Q: What kind of surface does this binder cover on its target, a MarR family transcriptional regulator from Pseudomonadota? The binder is a 72-residue miniprotein, and these are the two starting sequences.
Target sequence: MKIQRLNRDITQLRRQLMDASRRLRNEATADDRSWARLLVLGAIDRHVESATPSVLAADEGMRSSNLAAALRSLEARKLIVRTPDTKDRRKVRLRLSPAGRRFLDDSRARGERWLTEAMDACLTASERSDLIKAGALLDRITAYSKVAMPRSRKS
Starting binder sequence: MDVEIEIDSDEGEVTLRTPDATFYFTYDDYGYLDLENWETDSDDMDAVLDGLDEAMPELKRRVKEELRRRRQ

Predicted complex (target, then binder):
């Protein structure tokens, strides 16, 4: 059986994913004047329907008080907005303002330009197509939840 | 601005201390950084975040220097 080879392949894939993600993030923040703010804005964007301070703190590994202060700073700079929850007005949702959206989108565009240039320089057209198709596979595994896994039936 | 940079080359970790906060990074063999966490007692989050941004060029320089040192 090829269990040892599979284990090495998985170890390598984990490293490759982490290296690529890190490089892309560093290219997106190349101006150095936006590291922490882009981190928080990106986190809000990832939690579209559930971006509350406590959710962000838990999922991003930040202390709640540090995050709350950062959010007030971003709001004062008009990069985020708070909106009341339609079902529970005691809750607020965090969203990017148009300026915050533009700021984050500009950062992502810098990273995407690097990615496009790197793929063009380093890959054949077929390899580029294969890598793009592999993105759909990454989406599927990123959505995996052990708690939600359907039960297997033999019949 | 006075900063303290401590690098753990064996683990690929670097700690940046500014007057307002402590920031914890990892870096890879290419010198690219990830911000893993930060800690602060400051009420002035703008100073905290601006301090990080001001320190980033020196942090990147020190990590590159450490990577060059290890290749010897």
């Amino acid at each position: 059986m090829k269990i040892q080879r599979l284990n090495r392949d998985i170890t390598q894939l984990r490293r490759q994913l982490m290296d690529a993600s890190r490089r892309l993030r560093n290219e997106a923040t190349a101006d150095d004047r936006s590291w922490a703010r882009l981190l928080v804005l990106g986190a809000i964007d990832r939690h579209v329907e559930s971006a509350t301070p406590s959710v962000l703190a838990a999922d991003e590994g930040m202390r709640s008080s540090n995050l709350a202060a950062a959010l007030r700073s971003l709001e004062a700079r008009k990069l985020i907005v708070r909106t009341p929850d339609t079902k529970d007005r005691r809750k607020v949702r965090l969203r990017l303002s148009p300026a915050g959206r533009r700021f984050l989108d500009d950062s992502r565009a810098r990273g995407e330009r690097w990615l496009t240039e790197a793929m063009d320089a380093c890959l054949t057209a077929s390899e580029r197509s294969d890598l793009i198709k592999a993105g759909a596979l990454l989406d599927r595994i990123t959505a995996y939840s052990k708690v939600a896994m359907p039960r297997s039936r033999k019949s | 601005m006075d900063v303290e940079i401590e690098i753990d080359s064996d683990e690929g970790e670097v700690t940046l201390r500014t007057p307002d906060a402590t920031f914890y990074f990892t870096y890879d063999d290419y010198g690219y950084l990830d911000l893993e966490n930060w800690e602060t007692d400051s009420d002035d989050m703008d100073a905290v975040l601006d301090g990080l941004d001001e320190a980033m060029p020196e942090l990147k320089r020190r990590v590159k220097e450490e990577l060059r040192r290890r290749r010897q």

A: Mostly helical, and strongly basic. The target offers R22, R23, R25, R37 and R77, with acidic D19 and D32 among them and an apolar patch around W35, A36, L39, A69 and A70. The binder meets it with strands 3 and 4 and helix 1. Everything here, structures and binding outcomes alike, comes from computation, not from the bench. Each variant is compared with the parent, the best design so far, which is replaced only when a variant is predicted to beat it.

Q: Take strand 3 first. D28 forms a salt bridge with the target's R22 and packs against it, though it also sits near D19, a like charge. Would D28S hurt how this binder sticks to the target?

A: Yes, it's predicted to hurt. The model no longer settles on a confident placement for the complex, so there are no new contacts to read. Serine has no charge to pair with R22, which probably outweighs any relief from D19.

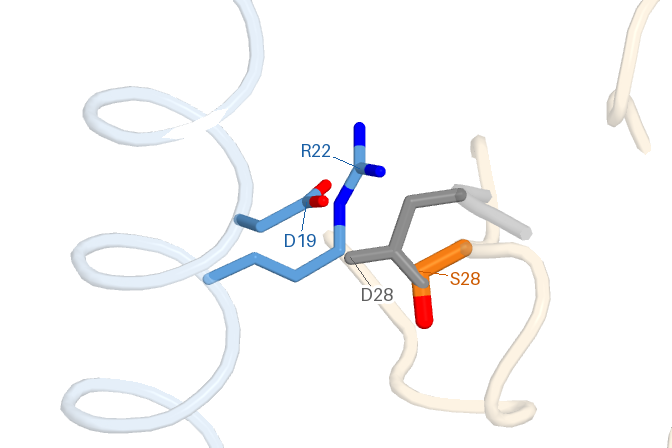
D28S near target residues D19 and R22, with the old side chain gray, the new one orange and the target's residues blue. Only one of the repeated predictions is pictured each time, with dashes for its possible hydrogen bonds; only those that persist from model to model count as bonds in the text.

Q: On strand 4, L33 gives a backbone H-bond to the target's N26. Could L33K weaken the interaction with the target?

A: Yes, it likely weakens it, and by a wide margin. Again the predicted complex has no reliable arrangement. A backbone H-bond doesn't depend directly on the side chain, so the likelier problem is lysine's positive charge on a surface already crowded with arginines.

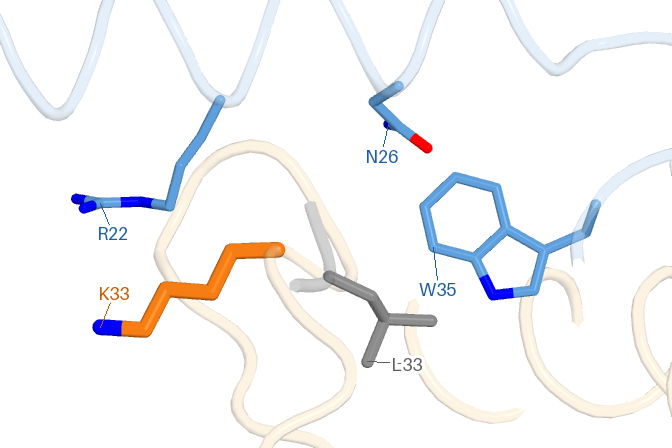
L33K near target residues R22, N26 and W35.

Q: Y32 packs on the target's R22, R23 and N26 and H-bonds to R23, while W38 packs on M62. Does Y32F+W38F do anything to binding at all?

A: Yes, it weakens it, according to the prediction. F32 keeps its packing but loses the H-bond to R23. F38 still packs on M62 and adds N66, through both packing and a backbone H-bond. Either substitution could be responsible; this variant can't separate them.

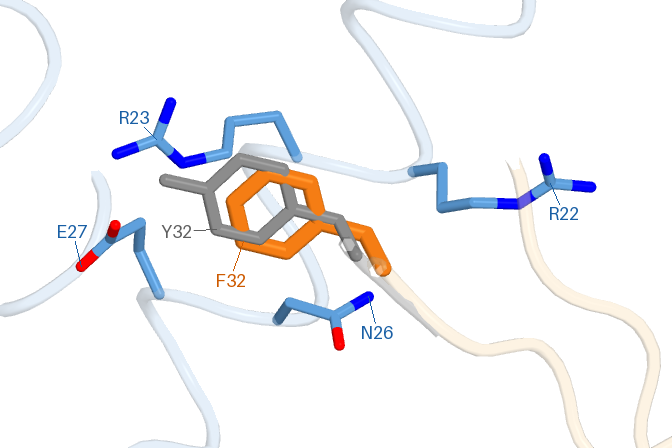
Y32F, one of the two substitutions, near target residues R22, R23, N26 and E27.

Q: Now helix 1, where L49 packs on the target's A36 and R37, and K60 forms a salt bridge with D32. When you have a moment, I would like to know how the L49Q+K60D variant compares with the parent in its affinity for the target.

A: It is predicted to fall far short of the parent, with no dependable pose. Glutamine puts a polar group where leucine met A36, and D60 would face D32 with the same charge. Both changes look unfavorable, but their shares are unknown.

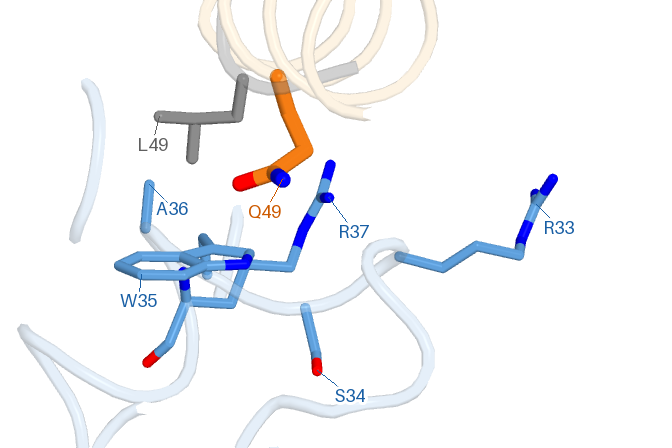
L49Q, laid onto the earlier design's pose, near target residues R33, S34, W35, A36 and R37.

Q: D34, on strand 4, forms salt bridges with the target's R22 and R25 and packs on R22. Is the D34F variant a poorer binder of the target than the parent?

A: Yes, a much poorer binder, by prediction, and the modelled complex loses its defined placement. Phenylalanine is large and apolar, so it cannot replace the negative charge that served two arginines.

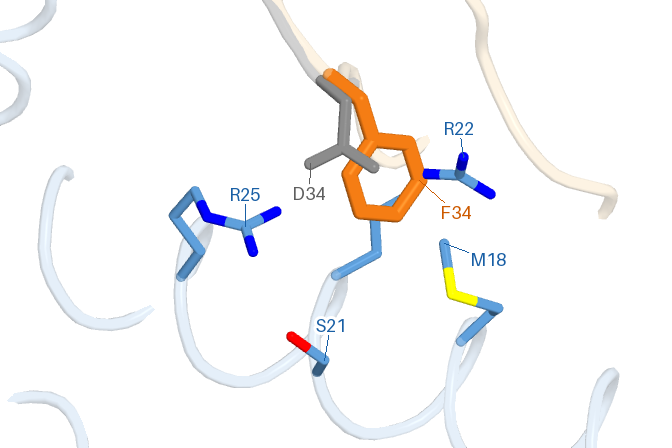
D34F, laid onto the earlier design's pose, near target residues M18, S21, R22 and R25.

Q: L35 packs on the target's L39. Hypothetically, would L35I make this binder worse at binding the target or better?

A: Worse, the prediction says. The pose becomes uncertain, so no contacts explain why. Isoleucine is just as apolar and about the same size, which leaves side-chain shape as a tentative reason.

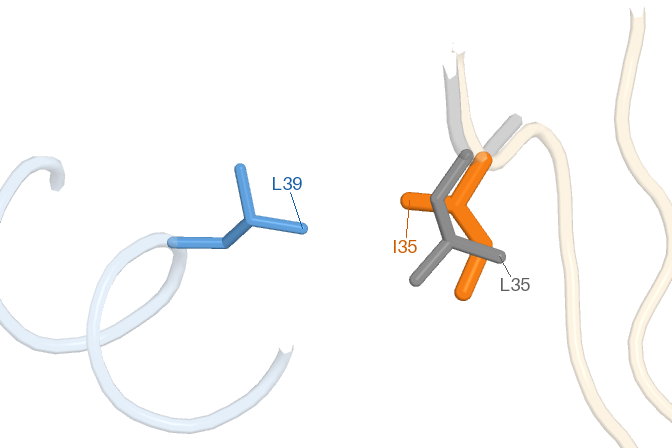
L35I near target residue L39.

Q: Back to Y32, with its packing on the target's R22, R23 and N26 and its H-bond to R23. Would Y32Q hurt how this binder sticks to the target?

A: Yes, it's expected to hurt, and the model is again unsure how the two proteins fit together. Glutamine can still H-bond, but it has no aromatic ring to lay against those residues.

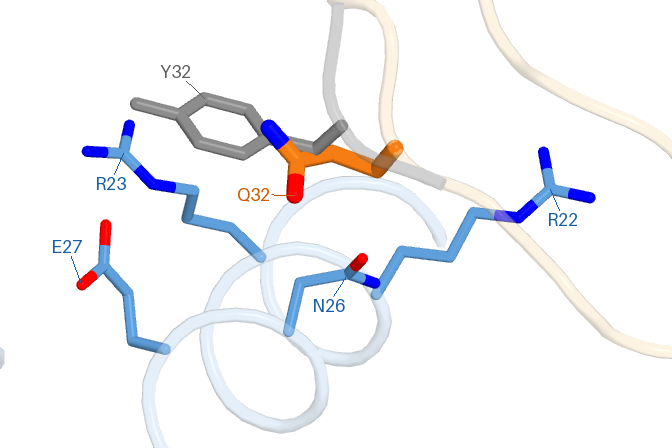
Y32Q near target residues R22, R23, N26 and E27.

Q: Y27, on strand 3, has no steady contact with the target. Could Y27V weaken the interaction with the target?

A: Unlikely; it should strengthen it. V27 doesn't make steady contact either, and the binder's M45 even loses its packing on A70. The contacts don't explain the predicted gain. V27 is carried forward into the new parent.

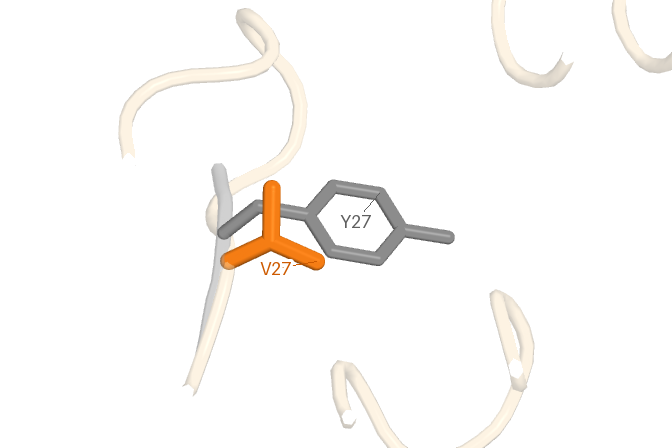
Y27V, with no target residue close enough to be drawn.

Q: In this parent, E39 on strand 4 forms a salt bridge with the target's R63. Does E39D do anything to binding at all?

A: Not really, it's predicted to be neutral. D39 keeps the salt bridge with R63, as the same charge might allow. The parent keeps E39.

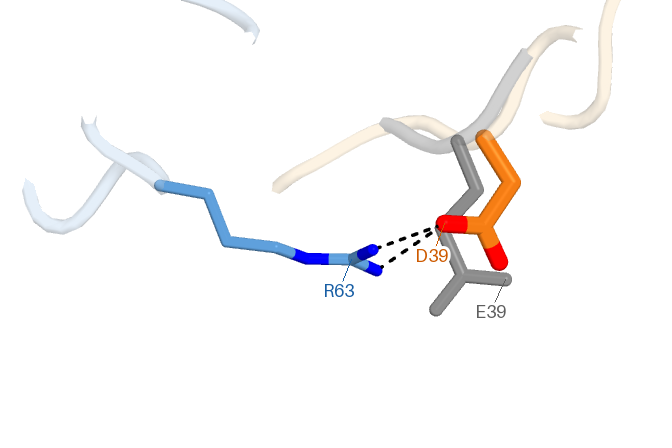
E39D near target residue R63.

Q: What about E39D together with a change at L49, which packs on the target's A36 and R37? When you have a moment, I would like to know how the E39D+L49F variant compares with the parent in its affinity for the target.

A: It is predicted to outperform the parent by a large margin. F49 keeps A36 and R37 and adds A70. Nearby, the binder's L35 gains W35, while M45 regains A70 but gives up S73. D39 no longer holds R63 steadily. Since E39D alone was neutral, the gain points to L49F, perhaps because the larger ring covers more apolar surface, though L49F wasn't tried alone. Both substitutions join V27 in the new parent.

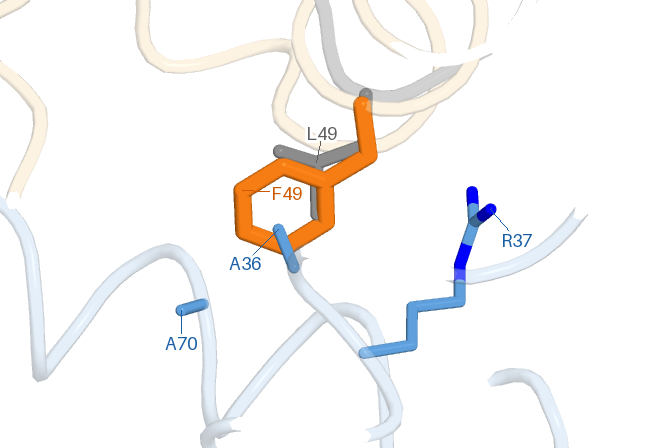
L49F, one of the two substitutions, near target residues A36, R37 and A70.

Q: I7, on strand 1, has no steady target contact, and in this parent W38 only grazes the target's A36, L39, V40 and A70. Is the I7V+W38F variant a poorer binder of the target than the parent?

A: Yes, a far poorer binder, by prediction. V7 still makes no steady contact. F38 turns to N66, with packing and a backbone H-bond, and the binder's T26 gains H-bonds to R22. Those additions evidently don't compensate, but the pair leaves the cause open.

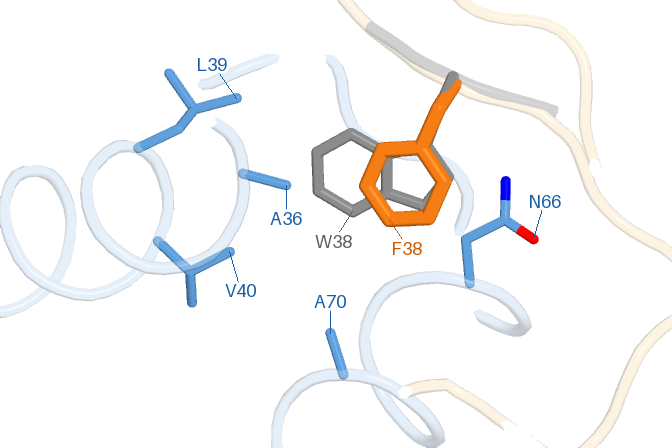
W38F, one of the two substitutions, near target residues A36, L39, V40, N66 and A70.

Q: Then try W38F alone, with the same light touches on A36, L39, V40 and A70 at stake. Hypothetically, would it make this binder worse at binding the target or better?

A: Worse, and by a lot, in the prediction. F38 makes the same new contacts with N66, so W38F is enough for a large loss without I7V. Phenylalanine's smaller ring may cover the apolar patch less well, even though tryptophan's contacts there are light.

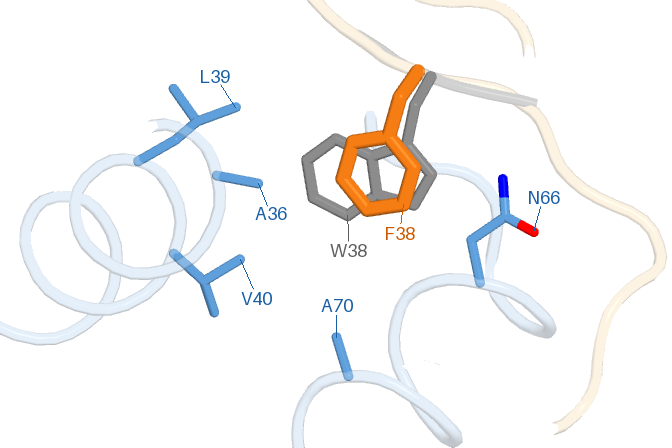
W38F alone near target residues A36, L39, V40, N66 and A70.

Q: Y32 still packs on the target's R22, R23 and N26 and H-bonds to R23. On helix 1, D53 packs on D32, R33 and S34, and its side chain H-bonds to the backbone of S34 and W35. Would Y32N+D53E hurt how this binder sticks to the target?

A: Yes, it's predicted to hurt badly. N32 keeps only R22 and R23. E53 gains a salt bridge with R33 but loses the backbone H-bonds and sits near D31, a like charge. Elsewhere, the binder's D34 loses its salt bridge with R22, and L35 loses A36 and L39. Losing the ring at 32 and lengthening the acid at 53 may both contribute; the variant can't apportion the damage.

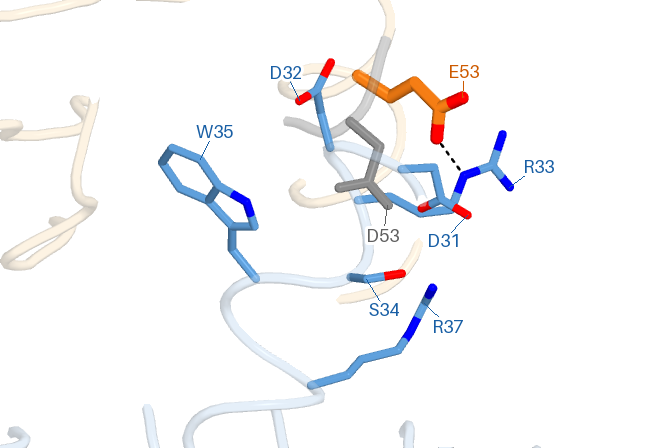
D53E, one of the two substitutions, near target residues D31, D32, R33, S34, W35 and R37.

Q: E36, on strand 4, makes no steady contact with the target. Could E36L weaken the interaction with the target?

A: Unlikely; it should stay similar. L36 only brushes the target's L39, probably too light a contact to matter. The parent is unchanged.

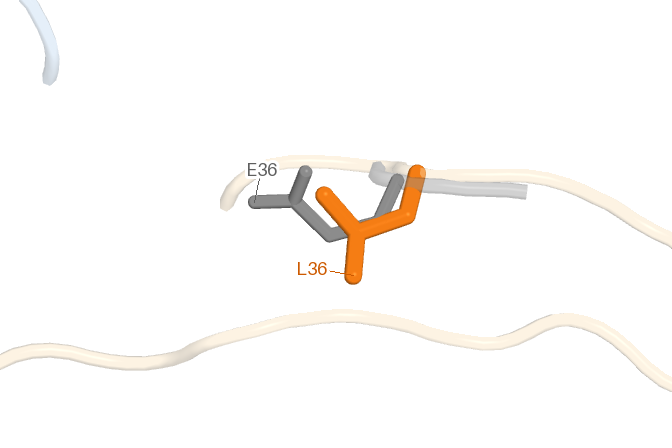
E36L, with no target residue close enough to be drawn.

Q: S9 sits in a loop without steady target contact, and Y32 has its packing on R22, R23 and N26 plus the H-bond to R23. Does S9T+Y32F do anything to binding at all?

A: Not really, it's neutral as far as the prediction can tell. T9 stays clear of the target, and F32 keeps all the packing while losing the H-bond. That suggests the ring matters more than the hydroxyl at 32. The parent stands.

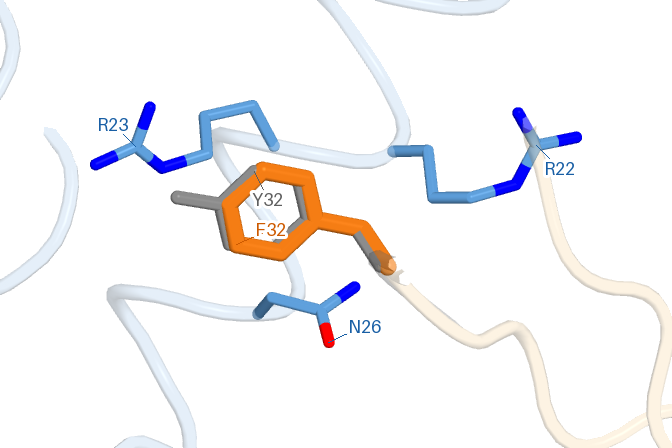
Y32F, one of the two substitutions, near target residues R22, R23 and N26.

Q: On helix 1, D46 forms salt bridges with the target's R37 and R77 and H-bonds to S73, while M56 packs on D32 and W35. When you have a moment, I would like to know how the D46E+M56F variant compares with the parent in its affinity for the target.

A: It falls far short of the parent in the prediction. E46 keeps its salt bridges and H-bond and also packs on R77. F56 keeps W35 but loses D32. Around them, the binder's F25 and L52 lose W35, and D53 loses D32. Two bulkier side chains may disturb their neighbors, but which one matters more is unresolved.

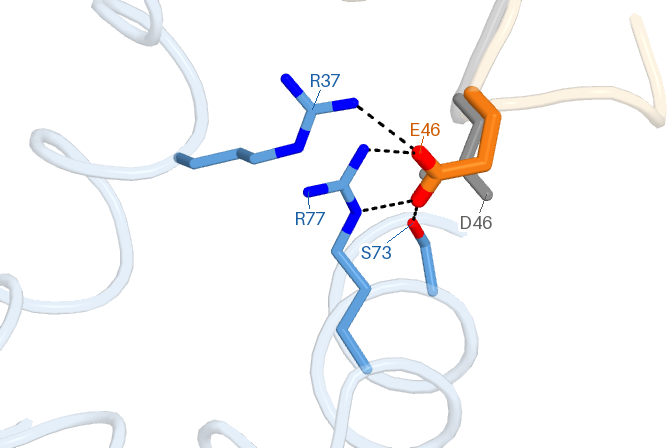
D46E, one of the two substitutions, near target residues R37, S73 and R77.

Q: Which design ends up as the best?

A: The one carrying Y27V+E39D+L49F, predicted to bind far better than the start.
Final binder sequence: MDVEIEIDSDEGEVTLRTPDATFYFTVDDYGYLDLENWDTDSDDMDAVFDGLDEAMPELKRRVKEELRRRRQ

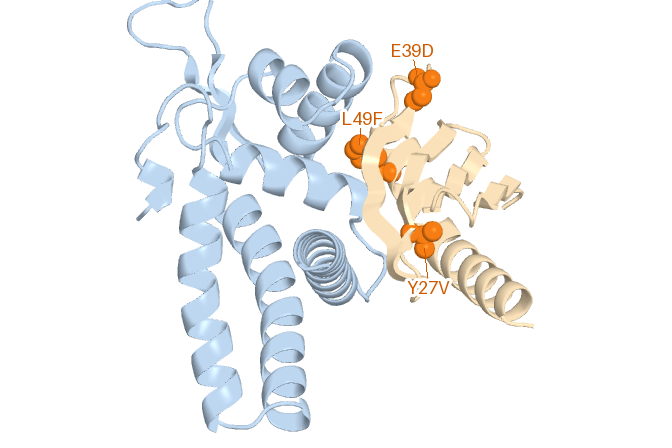
The whole final complex, target pale blue and binder pale orange, with the side chains that differ from the start as orange spheres.

Q: So what does this target want from a binder?

A: The predictions favor acids facing its arginines. Keep aspartate at 28 and 34, where losing the charge is costly. Keep it at 46 and 53 too, although glutamate there was tried only alongside other changes.

Position 32 wants an aromatic ring: phenylalanine seems tolerable, glutamine does not. Position 35 favors leucine over isoleucine, and 38 favors tryptophan over phenylalanine. At 49, a large apolar side chain such as phenylalanine looks best against A36, R37 and A70, with the caveat that it was never isolated.

Avoid lysine at 33, beside the arginines. A positive residue at 60 suits the target's D32, and methionine at 56 looks worth keeping, but both rest on paired changes. Positions 36 and 39 appear forgiving. Valine at 27 helps for reasons the contacts don't show, a reminder that a residue away from the interface can still matter.